Reshaping a nanobody against a response regulator receiver domain

Target, a response regulator receiver domain-containing protein from Pleomorphomonadaceae: MTLRNILIVEDDPIFAMDLADMAWEAGCTPIGPAHCLQGALELASRHPIDLAVIDVNLSDGRTGLAVARLVQEQYGVRTIVLSGELPDPSALKAHEHVFVRKPVPPHVIREILAARPVDPDHAAAA

Starting nanobody: QVQLQESGGGLVQAGGSLRLSCAASGSISSKPAMGWYRQAPGKQREFVAISSKYVKEVAGSVKGRFTISRDNAKNTVYLQMNSLEPEDTAVYYCNVFVGRDNYWGQGTQVTVSA

Backbone model:
Amino acid sequence: MTLRNILIVEDDPIFAMDLADMAWEAGCTPIGPAHCLQGALELASRHPIDLAVIDVNLSDGRTGLAVARLVQEQYGVRTIVLSGELPDPSALKAHEHVFVRKPVPPHVIREILAARPVDPDHAAAA
Amino acid sequence: QVQLQESGGGLVQAGGSLRLSCAASGSISSKPAMGWYRQAPGKQREFVAISSKYVKEVAGSVKGRFTISRDNAKNTVYLQMNSLEPEDTAVYYCNVFVGRDNYWGQGTQVTVSA
């Protein structure tokens, strides 16, 4: 894959569009948005997803944490979880999930989306 | 591919219990995600519960009354519904994710009389 596929799980259509625009600006392909747990799993099953950005509150309730756990478990998808409050750290494994407190500064999401396992311009920075 | 067999619906008085079953057969991966959704007349389909190998989640509206469990050897998911209320009246649908595929059951009616 030359481009990363970013699953967007967000039921607010305005914020979902903002997230999609950020993914496009980062050279990624936004998938979705999905608005609920079932929709998120359906998209994750049909597309190779490199990273998911997931709001905890969705149209079917506070199902975003379950979405994050399920897509990681089923498809190995790393997740960015957006929450009005930080969840109990024991609820999700910190290494597989990045938590971002809402309201989300746009630069935080852009930095996460721009990050790569190896940055050719900065590989020798240490 | 995958066939789903749902059972356990019916008519019950408020305060009663029912146990729904959904057995998946055919080309099953070792880690299906299996769950339950419901749709009451005139309402949108809503999430009830989902179970996978390491994840269990139950909707807040039924937490403490409904329990999801599974028999991995039979690829069967169960929804134990206790302390049933008339508001639980709905068609309950089994939903199963197997690898890249997604399957829905035909639905089973649960009716809770006052």

The site is mostly helical. One stretch of the target supplies Leu37, Gln38, Leu41, Glu42 and Ser45, another supplies Thr63, Ala66, Arg69, Leu70, Glu73, Gln74 and Tyr75, and a loop adds Asp60 and Arg62. The nanobody meets it with its three binding loops (CDR1, CDR2 and CDR3) and part of its framework.

Every structure and binding effect here, however plausible, is a prediction and not a measurement. Residues are numbered sequentially along each chain, not by an antibody scheme. Each design makes swaps in the nanobody and is compared with the running best, initially the starting sequence.

Design 1. Ser52 in CDR2 hydrogen-bonds to the target's Glu73, and Asn95 in CDR3 grazes its Gln38. Arg100, also in CDR3, hydrogen-bonds to the target backbone at Ala44, Ser45 and His47 and rests on Ser45 and Tyr75. What follows from changing serine 52 to alanine, asparagine 95 to glycine and arginine 100 to glycine? Result: Predicted binding is greatly reduced, and no reliable pose emerges. Arginine is well suited to bonding with backbone carbonyls at a helix end, so its loss is a plausible cause, though the other swaps may contribute.

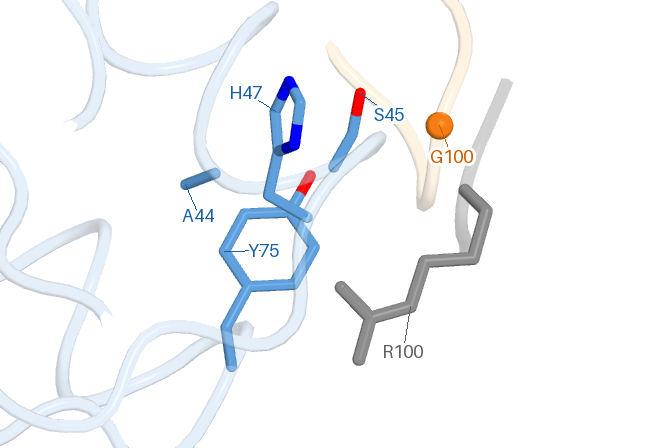
Arginine 100 to glycine beside the target's Ala44, Ser45, His47 and Tyr75, with the old side chain gray, the new one orange and target residues blue. The close-ups each come from a single predicted structure, whose polar contacts are dashed; the description keeps to bonds found in a majority of the models.

Design 2. In CDR2, Ile50 sits against the target's Leu37 and Leu70, while Tyr54 lies on its Glu73 and makes a backbone hydrogen bond to it. How do isoleucine 50 to methionine and tyrosine 54 to valine fare? Result: Predicted binding is reduced. Val54 keeps the tyrosine's contacts, but Met50 holds Leu70 and loses Leu37. Branched isoleucine may bridge these leucines better than flexible methionine.

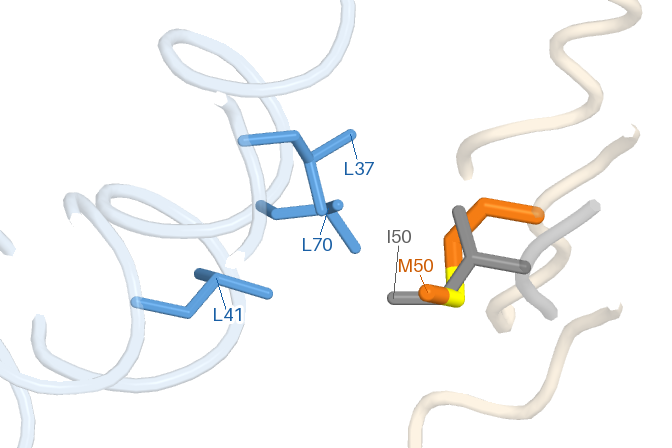
Isoleucine 50 to methionine near the target's Leu37, Leu41 and Leu70.

Design 3. Gly99 in CDR3 makes a backbone hydrogen bond to the target's Tyr75, next to Arg100 and its helix-end bonds. What do glycine 99 to phenylalanine and arginine 100 to alanine do? Result: Predicted binding is sharply reduced, with no dependable pose. Alanine cannot supply arginine's side-chain bonds, and a ring at 99 may crowd the loop.

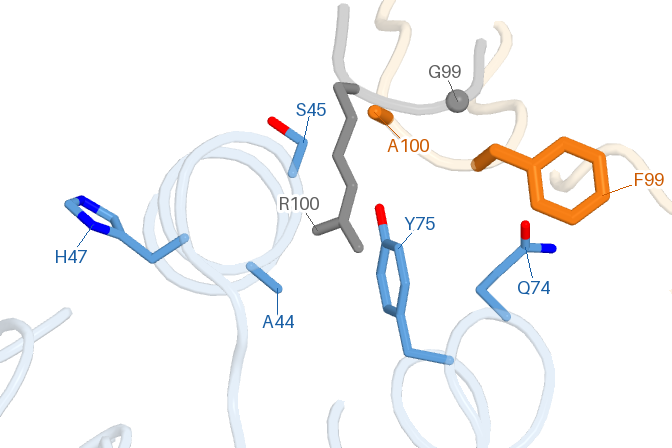
Arginine 100 to alanine and glycine 99 to phenylalanine near the target's Ser45, His47 and Tyr75.

Design 4. Asn95 only brushes the target's Gln38, while Arg100 engages its backbone around Ser45. What is the effect of asparagine 95 to glutamine with arginine 100 to aspartate? Result: The design has no trustworthy pose and much reduced predicted binding. Aspartate is short and negative, probably a poor partner for carbonyl oxygens.

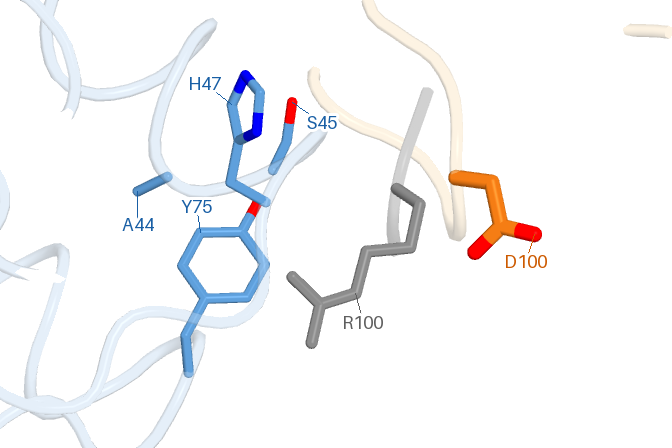
Arginine 100 to aspartate, overlaid on the earlier pose, by the target's Ala44, Ser45, His47 and Tyr75.

Design 5. In CDR2, Tyr54 contacts the target's Glu73 and Glu57 rests on its Ala66. What happens with tyrosine 54 to asparagine and glutamate 57 to glutamine? Result: Predicted binding is improved, and both swaps enter the running best. Asn54 makes backbone hydrogen bonds to Arg69 as well as Glu73. Gln57 stays on Ala66 and adds a hydrogen bond to the backbone of the target's Arg62, perhaps because its amide can donate one where glutamate cannot. Either swap could account for the gain.

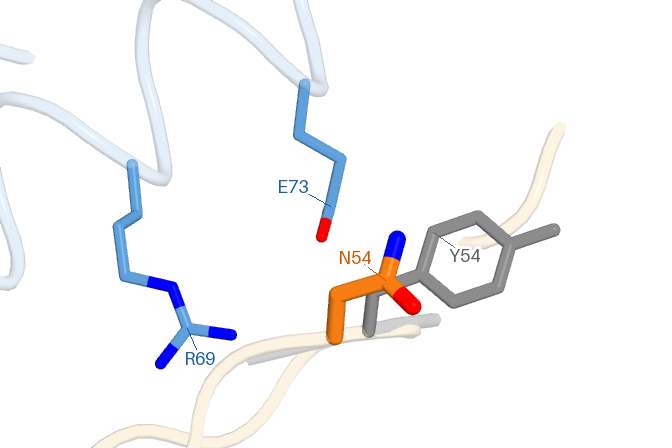
Tyrosine 54 to asparagine beside the target's Arg69 and Glu73.

Design 6. Ser52 bonds to the target's Glu73, Gln57 meets its Arg62 and Ala66, and Phe97 in CDR3 covers its Gln38, Leu41, Glu42 and Ser45. Where do serine 52 to glycine, glutamine 57 to glutamate and phenylalanine 97 to isoleucine lead? Result: Predicted binding is essentially unchanged, so the running best stands. Gly52 only grazes Leu70 and Glu73, Glu57 loses the Arg62 bond, and Ile97 keeps just Leu41. The nanobody's Lys53 gains a backbone hydrogen bond to Glu73, which may offset those losses.

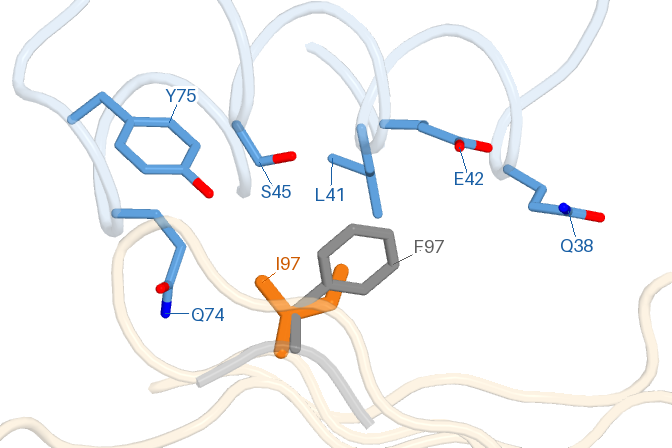
Phenylalanine 97 to isoleucine near the target's Gln38, Leu41, Glu42 and Ser45.

Design 7. Ser52 bonds to the target's Glu73, and Arg100 to its helix end. How does the nanobody respond to serine 52 to leucine and arginine 100 to lysine? Result: Predicted binding is heavily reduced, and the pose becomes uncertain. Lysine keeps the charge but lacks arginine's broad, flat array of hydrogen-bond donors. Leucine may also be too bulky at 52.

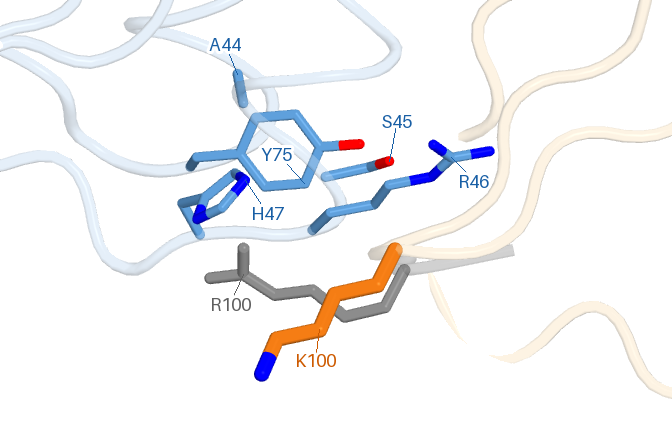
Arginine 100 to lysine, overlaid on the earlier pose, by the target's Ala44 to His47 and Tyr75.

Design 8. Gln57 bonds to the target's Arg62, Gly99 to its Tyr75, and Arg100 to its backbone around Ser45. What comes of glutamine 57 to leucine, glycine 99 to phenylalanine and arginine 100 to leucine? Result: No convincing pose forms, and predicted binding is far reduced. None of the new side chains can hydrogen-bond, which probably suits these polar contacts poorly.

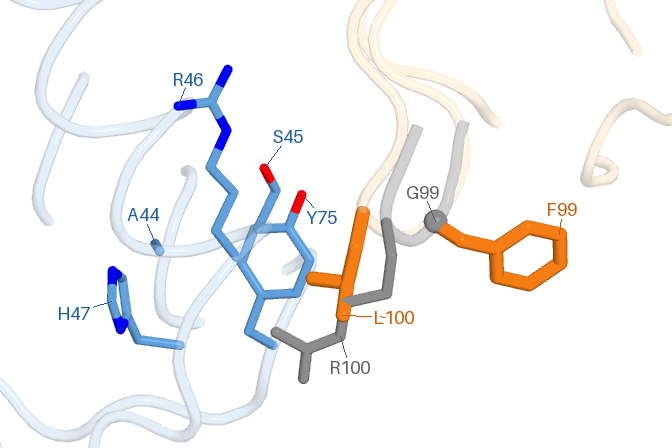
Arginine 100 to leucine and glycine 99 to phenylalanine, overlaid on the earlier pose, by the target's Ala44 to His47 and Tyr75.

Design 9. Gln57 and Arg100 both reach target backbone, at Arg62 and around Ser45 respectively. What about glutamine 57 to isoleucine with arginine 100 to tyrosine? Result: Predicted binding is greatly reduced, without a settled pose. Isoleucine has no side-chain donor, and tyrosine's hydroxyl seems unlikely to replace arginine's network.

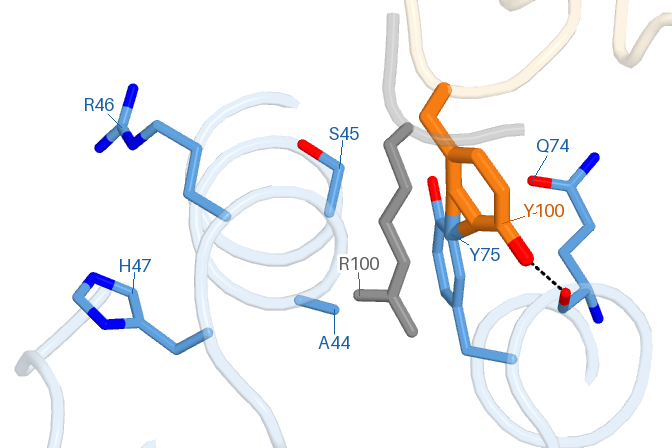
Arginine 100 to tyrosine near the target's Ala44 to His47, Gln74 and Tyr75.

Design 10. Ala33 in CDR1 lightly touches the target's Leu70 and Gln74, Asn95 brushes its Gln38, and Phe97 covers the area around its Leu41. What do alanine 33 to leucine, asparagine 95 to isoleucine and phenylalanine 97 to tryptophan bring? Result: Predicted binding is sharply reduced and the pose is unreliable, even with Arg100 intact. The added bulk may overfill the center of the interface.

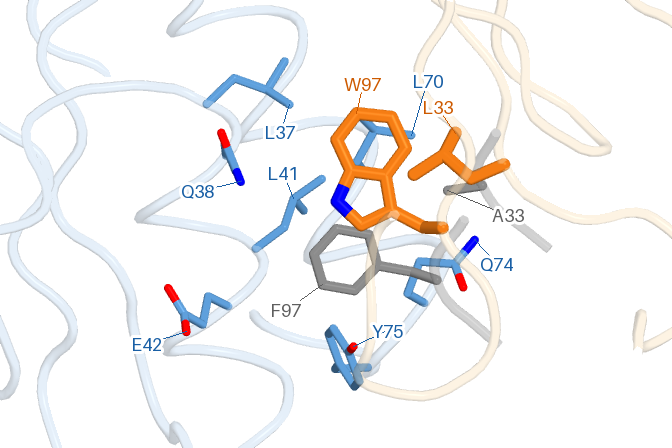
Phenylalanine 97 to tryptophan and alanine 33 to leucine near the target's Leu37, Leu41, Leu70 and Gln74.

Design 11. Ile50 spans the target's Leu37 and Leu70, Val55 in CDR2 nestles against its Ala66, Arg69 and Leu70, and Arg100 holds its helix end. How do isoleucine 50 to methionine, valine 55 to histidine and arginine 100 to histidine perform? Result: Much reduced predicted binding comes with no credible pose. Histidine may be too large for valine's niche and too short for arginine's bonds.

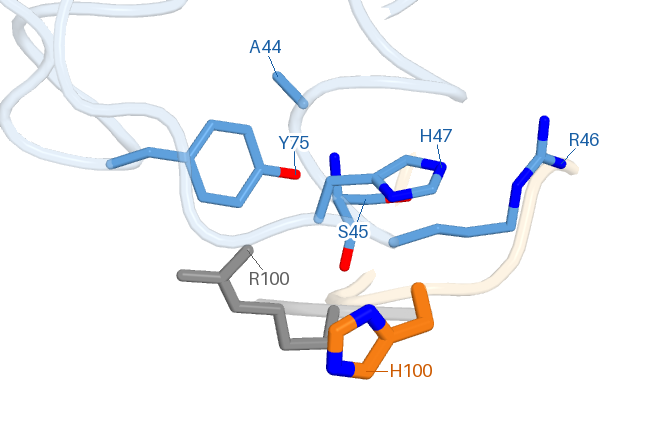
Arginine 100 to histidine beside the target's Ala44 to His47 and Tyr75.

Design 12. With Ile50 on the target's leucines and Arg100 at its helix end, what follows from isoleucine 50 to phenylalanine and arginine 100 to lysine? Result: Predicted binding is severely reduced, and no firm pose remains. Lysine has now done poorly alongside different swaps, suggesting that charge alone is insufficient, although the ring at 50 could also clash.

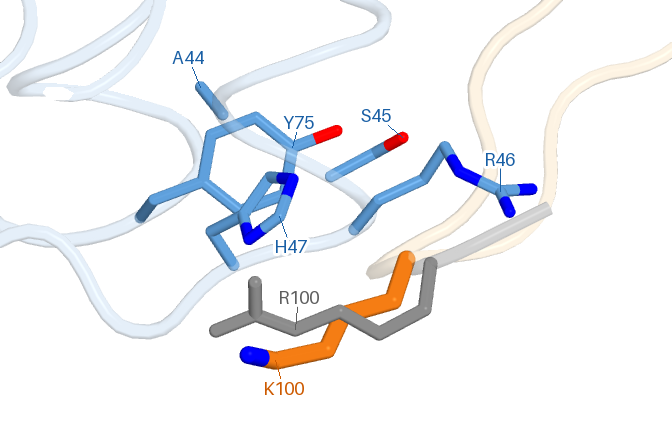
Arginine 100 to lysine beside the target's Ala44 to His47 and Tyr75.

Design 13. Ala33 skims the target's Leu70 and Gln74, and Asn102 in CDR3 hydrogen-bonds to its Glu42. What is the effect of alanine 33 to threonine and asparagine 102 to histidine? Result: Predicted binding is greatly reduced. Thr33 gains a hydrogen bond to Gln74, while His102 leaves Glu42 to bond with and rest on Ser45. Losing the Glu42 bond may matter, but the contacts do not explain so large a drop.

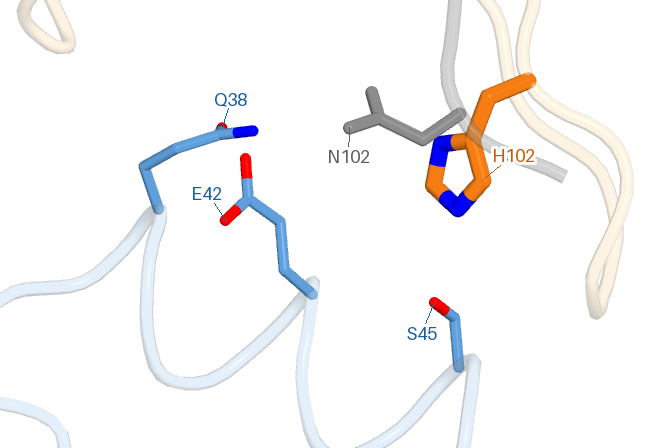
Asparagine 102 to histidine near the target's Gln38, Glu42 and Ser45.

Design 14. Ser52 bonds to the target's Glu73, Phe97 covers the area around its Leu41, and Arg100 holds its helix end. What happens with serine 52 to glutamate, phenylalanine 97 to tyrosine and arginine 100 to tryptophan? Result: The pose is unresolved and predicted binding is far reduced. Besides the loss of arginine, placing a negative charge near Glu73 is a likely cost.

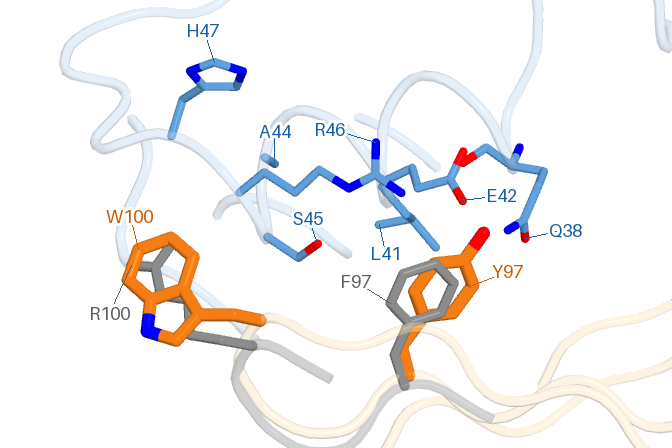
Arginine 100 to tryptophan and phenylalanine 97 to tyrosine, overlaid on the earlier pose, near the target's Leu41, Glu42, Ser45 and His47.

Design 15. Ser52 bonds to the target's Glu73, while Val98 in CDR3 has no lasting contact with the target. How do serine 52 to glycine and valine 98 to asparagine fare? Result: Predicted binding is improved, and both swaps join the running best. Gly52 only skims Leu70 and Glu73, and Asn98 stays clear of the target. The framework's Tyr37 gains hydrogen bonds to the target's Gln38 and Asp60, while the nanobody's Phe47, Val55 and Phe97 lose some packing. A small shift in seating may be responsible, since the swapped residues' own contacts do not explain the gain.

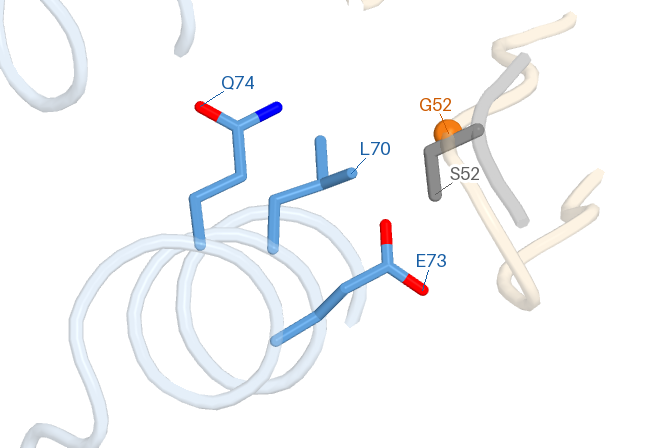
Serine 52 to glycine near the target's Leu70, Glu73 and Gln74.

Design 16. In CDR1, Pro32 grazes the target's Gln74, and Ala33 its Leu41, Leu70 and Gln74. Phe97 rests on the target's Leu41 and Glu42. Where do proline 32 to serine, alanine 33 to asparagine and phenylalanine 97 to isoleucine lead? Result: Improved predicted binding makes this the running best, with all three swaps kept. Asn33 lies against Leu41 and Leu70 and hydrogen-bonds to Gln74, Ser32 still grazes Gln74, and Ile97 keeps Leu41. The nanobody's Ile50 now reaches Leu41 and its Phe47 regains Leu37, though its Tyr37 loses the new bonds. The smaller residue at 97 may make room for asparagine, but no swap is tested alone.

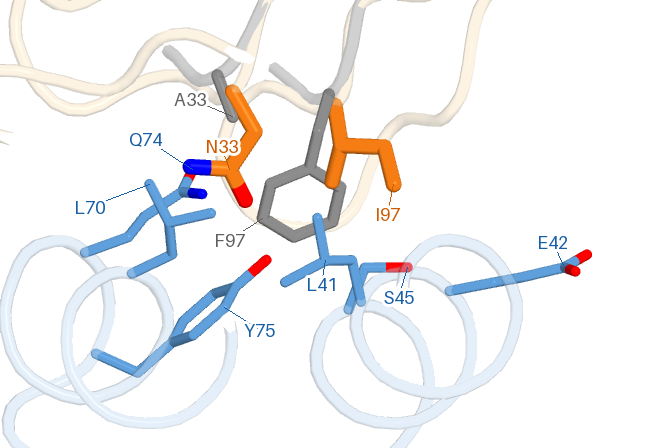
Phenylalanine 97 to isoleucine and alanine 33 to asparagine, with the old nanobody overlaid on the new pose, near the target's Leu41, Leu70 and Gln74.

Design 17. Lys31 in CDR1 leans on the target's Gln74, Asn33 bonds to Gln74 beside the leucines, and Asn102 brushes the target's Gln38 and Glu42. What do lysine 31 to isoleucine, asparagine 33 to isoleucine and asparagine 102 to arginine do? Result: Predicted binding is greatly reduced. Ile31 adds a backbone hydrogen bond to Gln74, but Ile33 only packs, and the nanobody's Ile50 loses Leu41. Arg102 lies along the target's Glu42, Ser45 and Arg46 and bonds to Ser45. Repulsion from Arg46 and the lost bond at 33 may outweigh the added contacts.

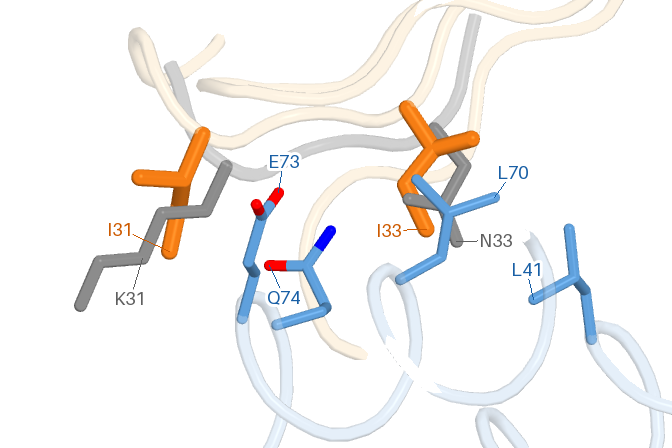
Asparagine 33 to isoleucine and lysine 31 to isoleucine near the target's Leu41, Leu70, Glu73 and Gln74.

The overall best is design 16, with predicted binding greatly improved over the start and a confidently modelled interface. It carries Ser32, Asn33, Gly52, Asn54, Gln57, Ile97 and Asn98.

Final nanobody: QVQLQESGGGLVQAGGSLRLSCAASGSISSKSNMGWYRQAPGKQREFVAISGKNVKQVAGSVKGRFTISRDNAKNTVYLQMNSLEPEDTAVYYCNVINGRDNYWGQGTQVTVSA

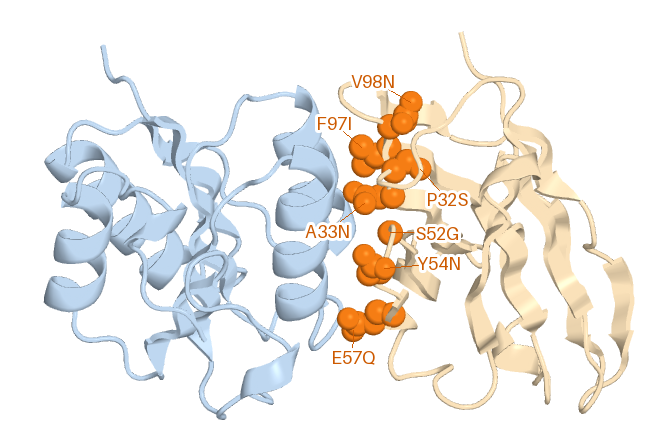
The final complex, with the target pale blue, the nanobody pale orange and side chains that differ from the start as orange spheres.

The predictions favor moderately sized hydrophobic side chains over the target's Leu37, Leu41 and Leu70, supplied by the nanobody's Ile50, Val55 and Ile97 together with framework Phe47. Framework Tyr37 and Trp104 rest on the target's Gln38. Around this core they favor polar contacts: Asn33 to the target's Gln74, Gln57 to its Arg62 backbone, and backbone bonds from Lys53 and Asn54 to its Glu73 and from Gly99 to its Gln74 and Tyr75.

They also favor a small residue at 52 and keeping Arg100. Every design that replaces this arginine loses its pose, although it is never swapped alone and is not among the final design's steady contacts. Changes to avoid, each seen only in combination, are extra bulk at 50, 55, 97 or 99, a large or acidic residue at 52, and histidine or arginine at 102, near the target's Ser45 and Arg46.